Nanobody variants against a late competence development protein

Target, late competence development protein: MIKNYMEVIVDDLFPTIIDEYMDICKCDKCIDDIKAIALNNLEPIYVVSEKGNMYAKSNELNVQFRTDVIKELTEAIEIVSQNPRH

Starting nanobody, numbered sequentially along the chain: QLQLVESGGGLVQAGGSMRLSCAASGSSIIILMGWHRQAPGKQRELVAAIYGRLPLYDDSVKGRFTISRDNTKNTVYLQMNSLKVEDTAVYYCARLGLRRSGGPDYWGQGTQVTVSS

Predicted starting complex, target first:
């Protein structure tokens, strides 16, 4: 089964990033909107499930890559928190 | 105006340890901070970053360097252990911008770390 490994990276970082925001809506719909916006601004990493997870992990461990993902999540949070759709 | 001031650099023997400090003068705690280094003749490279309390490391320093913060002093630290001659560089702290692909927007003046064999 093909999957986008960027979703795994976003899901891994998301709890830490969202916990720094105390006065925003964190309902399921807002969380989904945040992740969708961030993923649409990140390059997908399509892999075949089991083998691809290990391969993608070995290629995506550098500190600059992770800070870039954090920046996109931060922009997405600011967009959704200003205009929640709930 | 934000100012970043590094301290703690100097001369150390290989295998030794050193702790760098980056004090931020300003109103707010800086959520994303990075430590960069520049060796002679090389480009400045990010070696560690901290988002909130989440530390992030380049593979070249993982296990030897520890980044941490003290929000009561608005200060970020880099503990460097098991130092190698290759770690010799000017170390800069920087505020990493939170917008898109923007690079660091505020830099300290740098502090020299020299590791002798």
């Amino acid at each position: 089964m093909i999957k986008n490994y960027m979703e795994v990276i976003v899901d891994d970082l998301f709890p830490t990033i969202i916990d720094e925001y105390m006065d925003i809506c964190k309902c399921d719909k807002c969380i989904d909107d945040i992740k969708a916006i961030a993923l649409n601004n990140l390059e997908p990493i399509y892999v075949v499930s089991e083998k691809g997870n290990m391969y993608a992990k070995s290629n995506e461990l550098n500190v600059q890559f992770r800070t870039d993902v954090i920046k996109e999540l931060t922009e997405a949070i600011e967009i959704v928190s200003q205009n929640p759709r709930h | 105006q934000l100012q970043l001031v590094e301290s703690g650099g100097g001369l150390v023997q290989a295998g030794g340890s050193m702790r760098l400090s980056c004090a931020a003068s300003g109103s707010s705690i800086i959520i994303l901070m990075g430590w960069h280094r520049q060796a002679p003749g090389k480009q400045r490279e990010l070696v560690a970053a901290i988002y909130g309390r989440l530390p992030l490391y380049d593979d070249s320093v993982k296990g030897r360097f520890t980044i941490s913060r003290d929000n009561t002093k608005n200060t970020v630290y880099l503990q460097m252990n098991s130092l190698k001659v290759e770690d010799t560089a000017v170390y800069y702290c920087a505020r990493l911008g939170l917008r898109r692909s923007g690079g660091p927007d505020y830099w300290g003046q740098g502090t020299q770390v020299t590791v002798s064999s």

All structures and effects described here were computed, and no binding was measured.

The first variant changed nanobody isoleucine 30 to leucine, arginine 53 to lysine and tyrosine 57 to valine. Predicted affinity increased, and it became the working design. Positions 30 and 53 made no lasting target contact before or after. In CDR2, Val57 brushed target Val63, as tyrosine had, and also Arg66. Neighbouring Asp58 settled against Val63 and hydrogen-bonded to its backbone, perhaps given room by the smaller valine, although no edit was tested alone.

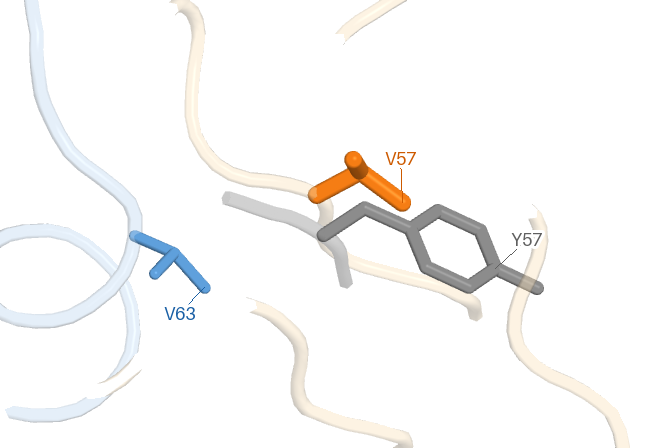
Tyrosine 57 to valine beside target Val63, with the old side chain gray, the new one orange and the target blue. The close-ups each come from a single predicted structure, whose polar contacts are dashed; a bond that most other predictions lack is treated as absent in the text.

Serine 28 to isoleucine and tyrosine 51 to phenylalanine were together predicted to improve binding, and both were carried forward. Position 28 stayed off the interface. Phe51 kept tyrosine's contacts with target Ile17, Glu20 and Ile70 and added Tyr21 and Thr74, suggesting that this largely nonpolar patch suited a ring without a hydroxyl. In CDR1, Leu30 gained target Glu20 and Tyr21, and Leu32 gained Thr67. The binder gave up the Asp58 hydrogen bond, along with Ile31's contact with target Glu20 and Leu98's close fit against Thr74.

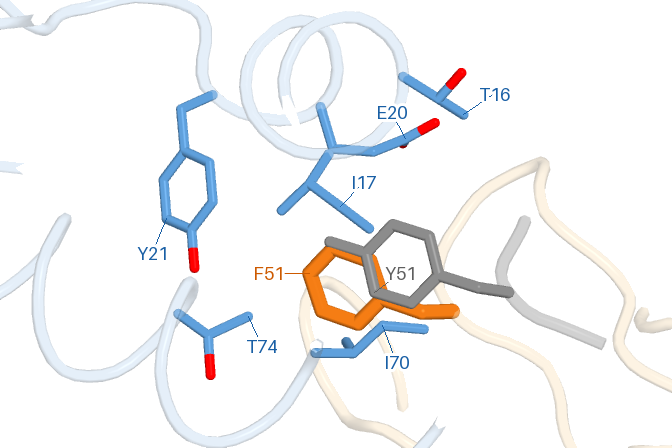
Tyrosine 51 to phenylalanine among target Ile17, Glu20, Tyr21, Ile70 and Thr74.

Changing leucine 30 to glycine and leucine 98 to lysine left predicted affinity about the same, so the working design stood. Where Leu98 had only grazed the target, Lys98 formed a salt bridge with its Glu78. Gly30 traded side-chain packing against target Glu20 and Tyr21 for a backbone hydrogen bond to Glu20, while binder Lys53 lost its own. Gains and losses may have cancelled.

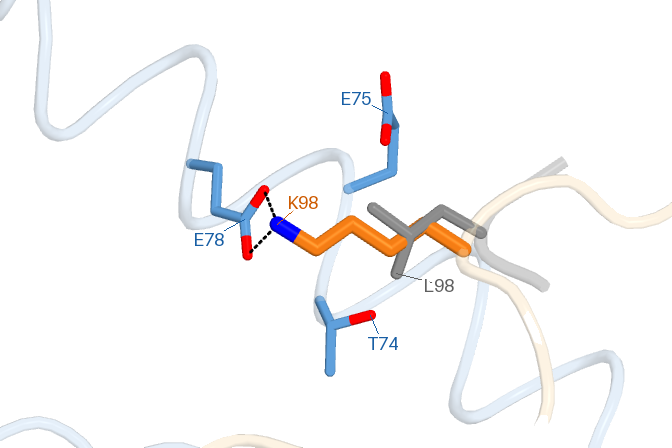
Leucine 98 to lysine near target Thr74, Glu75 and Glu78.

A variant with leucine 54 to tyrosine and valine 57 to lysine was predicted to bind far more weakly. Tyr54 extended leucine's contact with target Thr16 to Leu13 and Ile70, and Lys57 lost a light touch on target Arg66. These contacts did not explain so large a drop, though crowding by the ring or repulsion between lysine and arginine was possible.

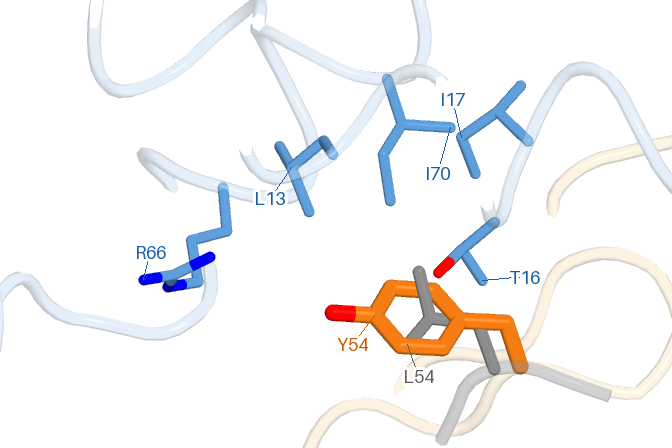
Leucine 54 to tyrosine with target Leu13, Thr16, Ile17, Arg66 and Ile70.

With leucine 30 to proline and phenylalanine 51 to methionine, predicted affinity decreased sharply. Met51 still met target Ile17 and Ile70 but no longer Glu20, Tyr21 or Thr74, and Pro30 kept Tyr21 while losing Glu20. A thin, flexible methionine probably could not cover the surface that the flat ring had spanned.

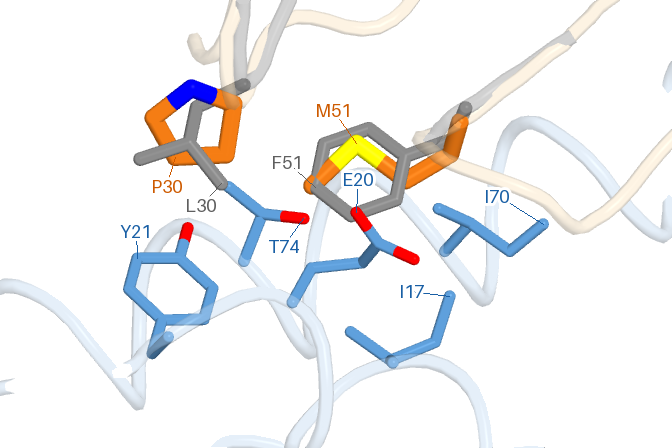
Phenylalanine 51 to methionine and leucine 30 to proline near target Ile17, Glu20, Tyr21 and Ile70.

Alanine 49 to asparagine, paired with arginine 100 to serine, was predicted to impair binding. In CDR3, Arg100 had hydrogen-bonded to the backbone of target Asn41 and rested against Glu72, whereas the short serine merely skimmed Lys71 and Glu75. Asn49 gained a hydrogen bond to target Thr67, but binder Leu32 lost its contact there.

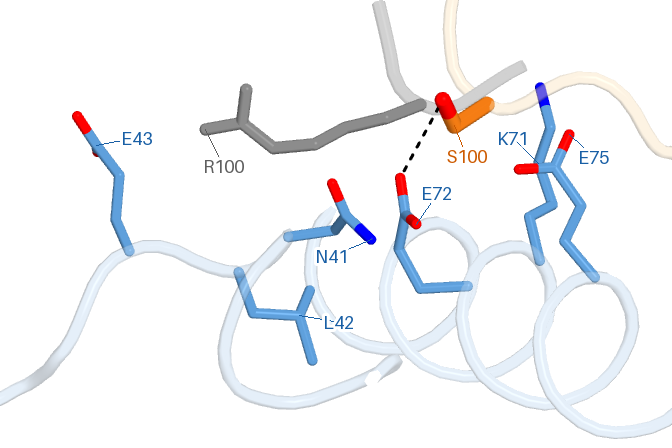
Arginine 100 to serine with target Asn41, Lys71, Glu72 and Glu75.

Arginine 100 to lysine and glycine 102 to aspartate made little difference to predicted binding and were not kept. Lys100 preserved the contacts with target Asn41 and Glu72 and added Asp68, while Asp102 made a new backbone hydrogen bond to target Lys71. Another long, positive side chain thus seemed able to stand in for arginine on this acidic surface.

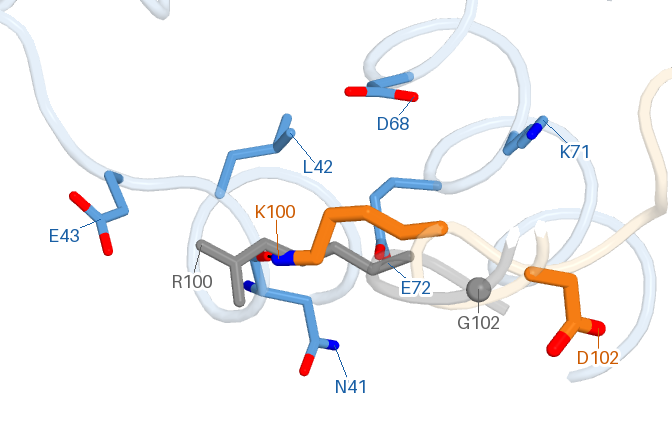
Arginine 100 to lysine and glycine 102 to aspartate near target Asn41, Asp68, Lys71 and Glu72.

The variant carrying proline 55 to alanine and arginine 99 to proline was predicted to bind better and became the working design. Neither residue at 55 engaged the target. Arg99 had made only glancing contact, but Pro99 lay against target Lys71, Glu72 and Glu75. Binder Leu98 also closed onto target Thr74 and Glu75, and Leu54 onto Leu13. Proline may have held CDR3 in a shape that fitted the helix, though a freer backbone at 55 could have contributed.

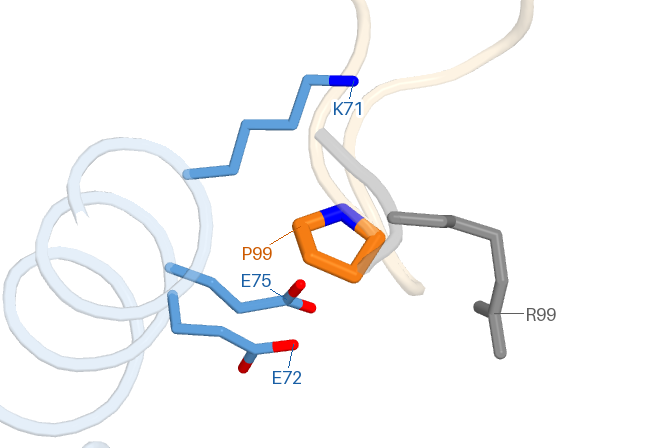
Arginine 99 to proline beside target Lys71, Glu72 and Glu75.

Changing lysine 53 to tyrosine and proline 99 to histidine greatly decreased predicted affinity. Tyr53 retained the backbone hydrogen bond to target Glu20, so the visible losses lay in CDR3. His99 only brushed target Lys71 and Glu75, binder Leu98 lost its fit against Thr74 and Glu75, and binder Arg100 lost the salt bridge it had been making to Glu75. This was consistent with proline positioning its neighbours.

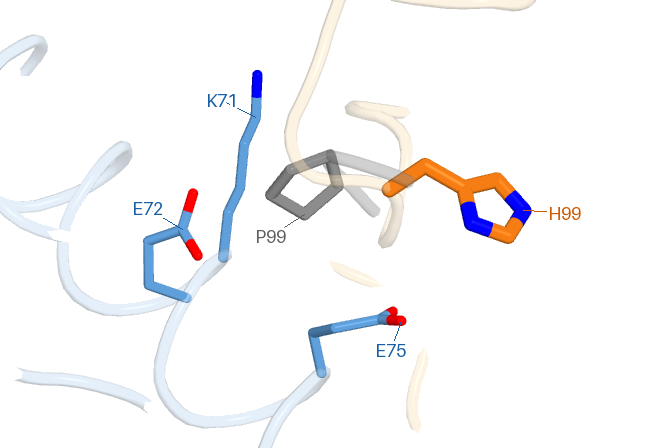
Proline 99 to histidine beside target Lys71, Glu72 and Glu75.

Leucine 30 to glycine, proline 99 to phenylalanine and arginine 100 to histidine were jointly predicted to impair binding severely. Arg100 had formed salt bridges with target Glu72 and Glu75, which the shorter, mostly neutral histidine scarcely reached. Phe99 did not reproduce proline's close fit, and Gly30 kept only a faint contact with target Glu20. Binder Lys53 and Ser101 also lost backbone hydrogen bonds.

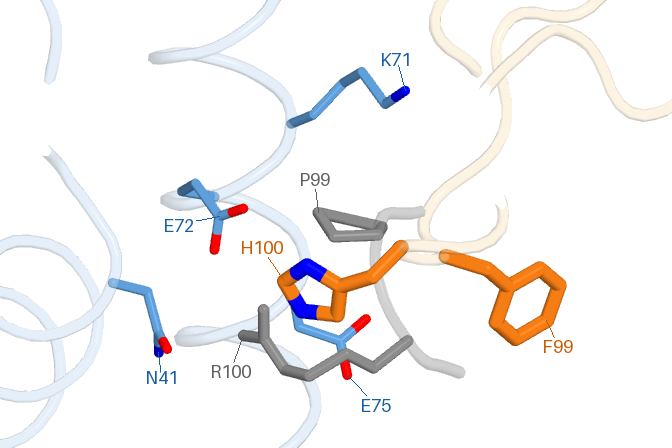
Proline 99 to phenylalanine and arginine 100 to histidine with target Asn41, Lys71, Glu72 and Glu75.

A variant combining leucine 54 to aspartate, leucine 56 to aspartate and valine 57 to isoleucine was predicted to bind far worse. It could not be placed reliably on the target, leaving its contacts unknown. Leu54 had covered target Leu13, Thr16, Ile17 and Ile70, and Leu56 had met Arg66 and Ile70. Burying charged carboxylates on this mainly hydrophobic surface would probably be costly.

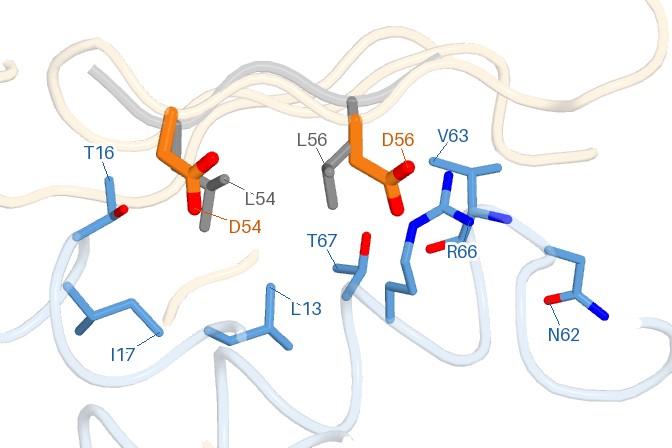
Leucines 54 and 56 to aspartate, overlaid on the earlier design's pose, near target Leu13, Thr16, Ile17 and Arg66.

After aspartate 58 to isoleucine and arginine 100 to serine, predicted affinity fell steeply. Ile58 lay against target Val63 as aspartate had, but Ser100 had no stable contact to replace the salt bridges to target Glu72 and Glu75, a likely source of the drop. Binder Leu32 and Leu46 also lost target Thr67, and Leu46 lost Gln64.

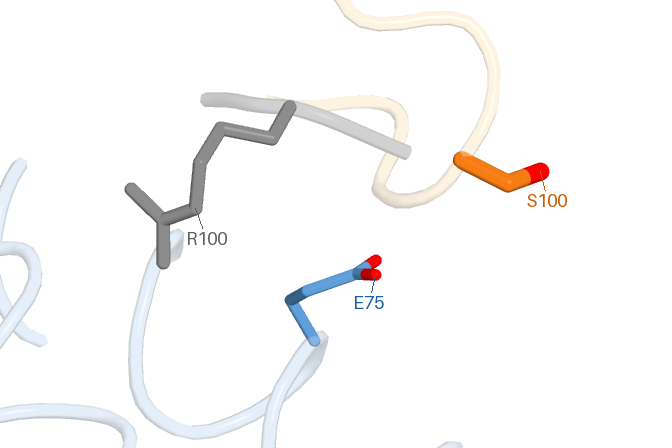
Arginine 100 to serine near target Glu75, with the old binder overlaid on the new pose.

Alanine 49 to threonine with glycine 52 to glutamine gave a variant predicted to bind more weakly. Both positions made firmer contact than before, Thr49 against target Thr67 and Gln52 through packing and a hydrogen bond with Glu20. However, binder Leu32, Lys53 and Leu54 lost their respective contacts with target Thr67, Glu20 and Leu13, so the larger side chains may have displaced existing partners.

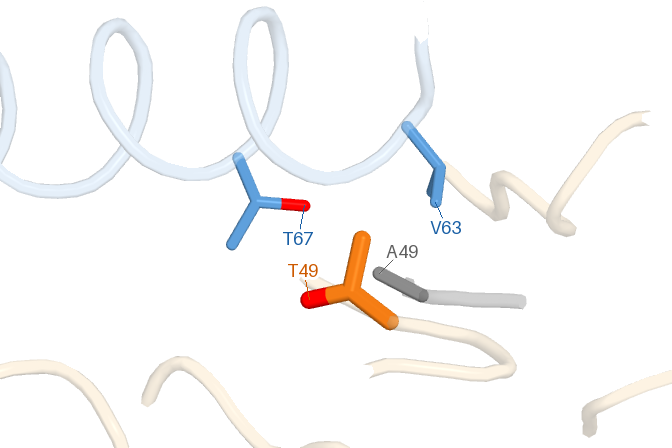
Alanine 49 to threonine beside target Val63 and Thr67.

Proline 99 to leucine and serine 101 to threonine decreased predicted affinity. Leu99 only grazed target Lys71, and Thr101 made none of serine's hydrogen bonds to target Glu75, despite keeping a hydroxyl. Binder Arg100 lost its backbone bond to the same glutamate, suggesting a shift of the loop that either edit could have caused.

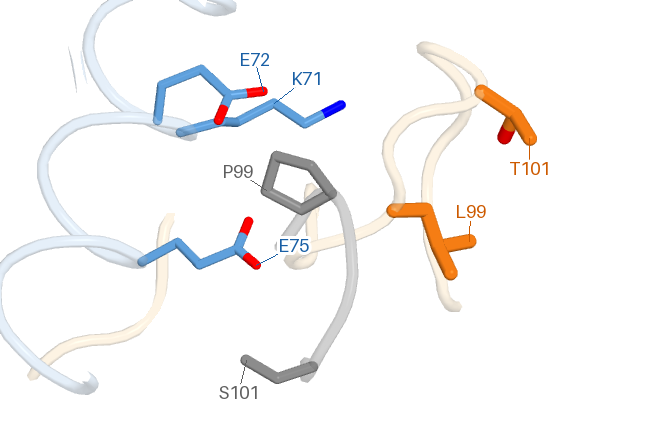
Proline 99 to leucine and serine 101 to threonine near target Lys71, Glu72 and Glu75.

With alanine 49 to serine, leucine 56 to aspartate and leucine 96 to methionine, predicted binding was essentially unchanged, and the working design was retained. Asp56 exchanged leucine's packing against target Arg66 and Ile70 for a salt bridge to Arg66 and contact with Val63. Ser49 hydrogen-bonded to target Thr67, and Met96 leaned against it. Loosened contacts at binder Leu98 and Arg100 may have offset these gains. The tolerance of Asp56 here hinted that Asp54 had been the more harmful aspartate earlier.

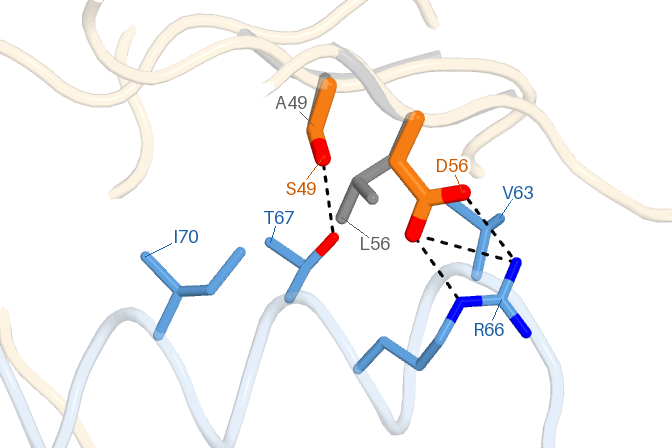
Leucine 56 to aspartate and alanine 49 to serine with target Val63, Arg66, Thr67 and Ile70.

Glycine 97 to glutamine and arginine 100 to asparagine were predicted to impair binding greatly. Neither new residue held a target contact, whereas Gly97 had brushed target Lys71 and Arg100 had paired with Glu72 and Glu75. Binder Ser101 also lost its backbone bond to Glu75. Lost charge and reach at 100 were a plausible cause, possibly compounded by losing glycine's flexibility.

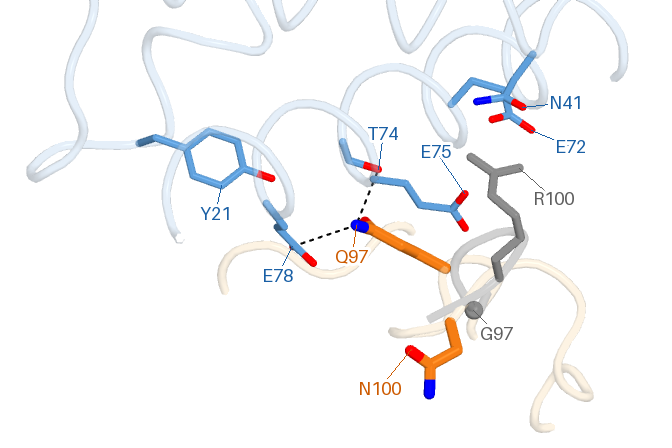
Arginine 100 to asparagine and glycine 97 to glutamine near target Glu72, Thr74, Glu75 and Glu78.

A variant with leucine 30 to glycine, alanine 55 to proline and arginine 100 to histidine was predicted to bind much worse. His100 offered only a hydrogen bond to target Glu72 in place of the salt bridges. Gly30 again swapped packing for a backbone bond to target Glu20, and Pro55 stayed clear of the target. Because Gly30 and Pro55 had been tolerated together earlier, histidine was the likeliest cause.

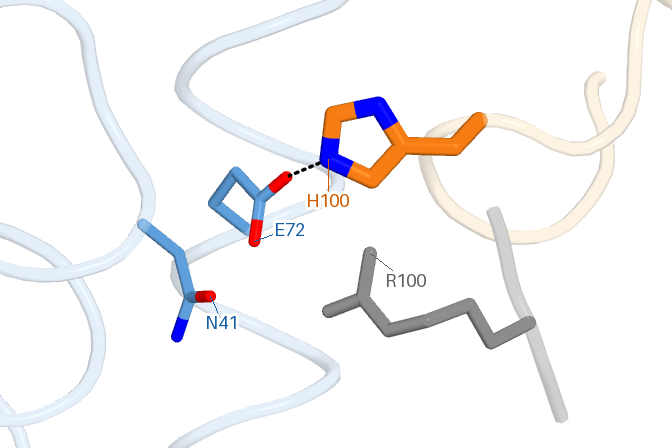
Arginine 100 to histidine near target Asn41 and Glu72, with the old binder overlaid on the new pose.

The best design carried Ile28, Leu30, Phe51, Lys53, Ala55, Val57 and Pro99. It was predicted to bind far more tightly than the starting nanobody, through a confidently modelled interface.

Final sequence: QLQLVESGGGLVQAGGSMRLSCAASGSIILILMGWHRQAPGKQRELVAAIFGKLALVDDSVKGRFTISRDNTKNTVYLQMNSLKVEDTAVYYCARLGLPRSGGPDYWGQGTQVTVSS

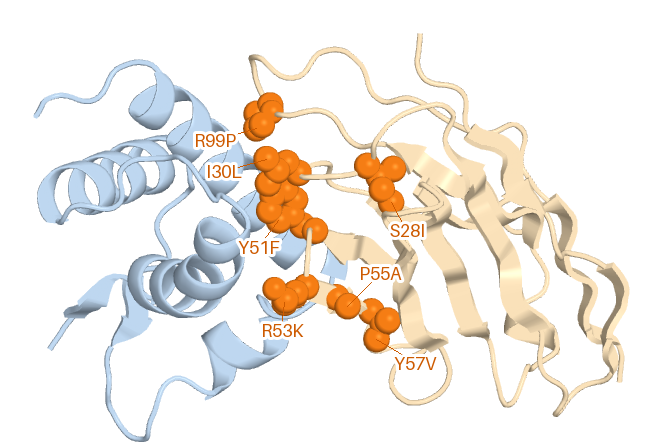
The whole final complex, with the target pale blue, the binder pale orange and side chains that differ from the start as orange spheres.

Overall, the predictions favored hydrophobic cover of the target surface around Leu13, Ile17, Tyr21 and Ile70, with phenylalanine at binder position 51 and leucines at 30, 32 and 54. Binder position 56 accepted leucine or, alongside other edits, an aspartate paired with target Arg66. Framework Leu46 rested on target Val63, Gln64 and Thr67, while the binder's Lys53 backbone and Arg69 side chain held target Glu20. Against target Glu72 and Glu75, the predictions favored proline at 99, a long, positive side chain at 100 and a hydrogen-bonding serine at 101.

Because edits always came in groups, preferences at single positions remained inferences. With that caution, the predictions argued against aspartate or tyrosine at binder position 54, losing the ring at 51, added bulk at 52 or anything larger than serine at 49, replacing Pro99, and short or uncharged residues at 100.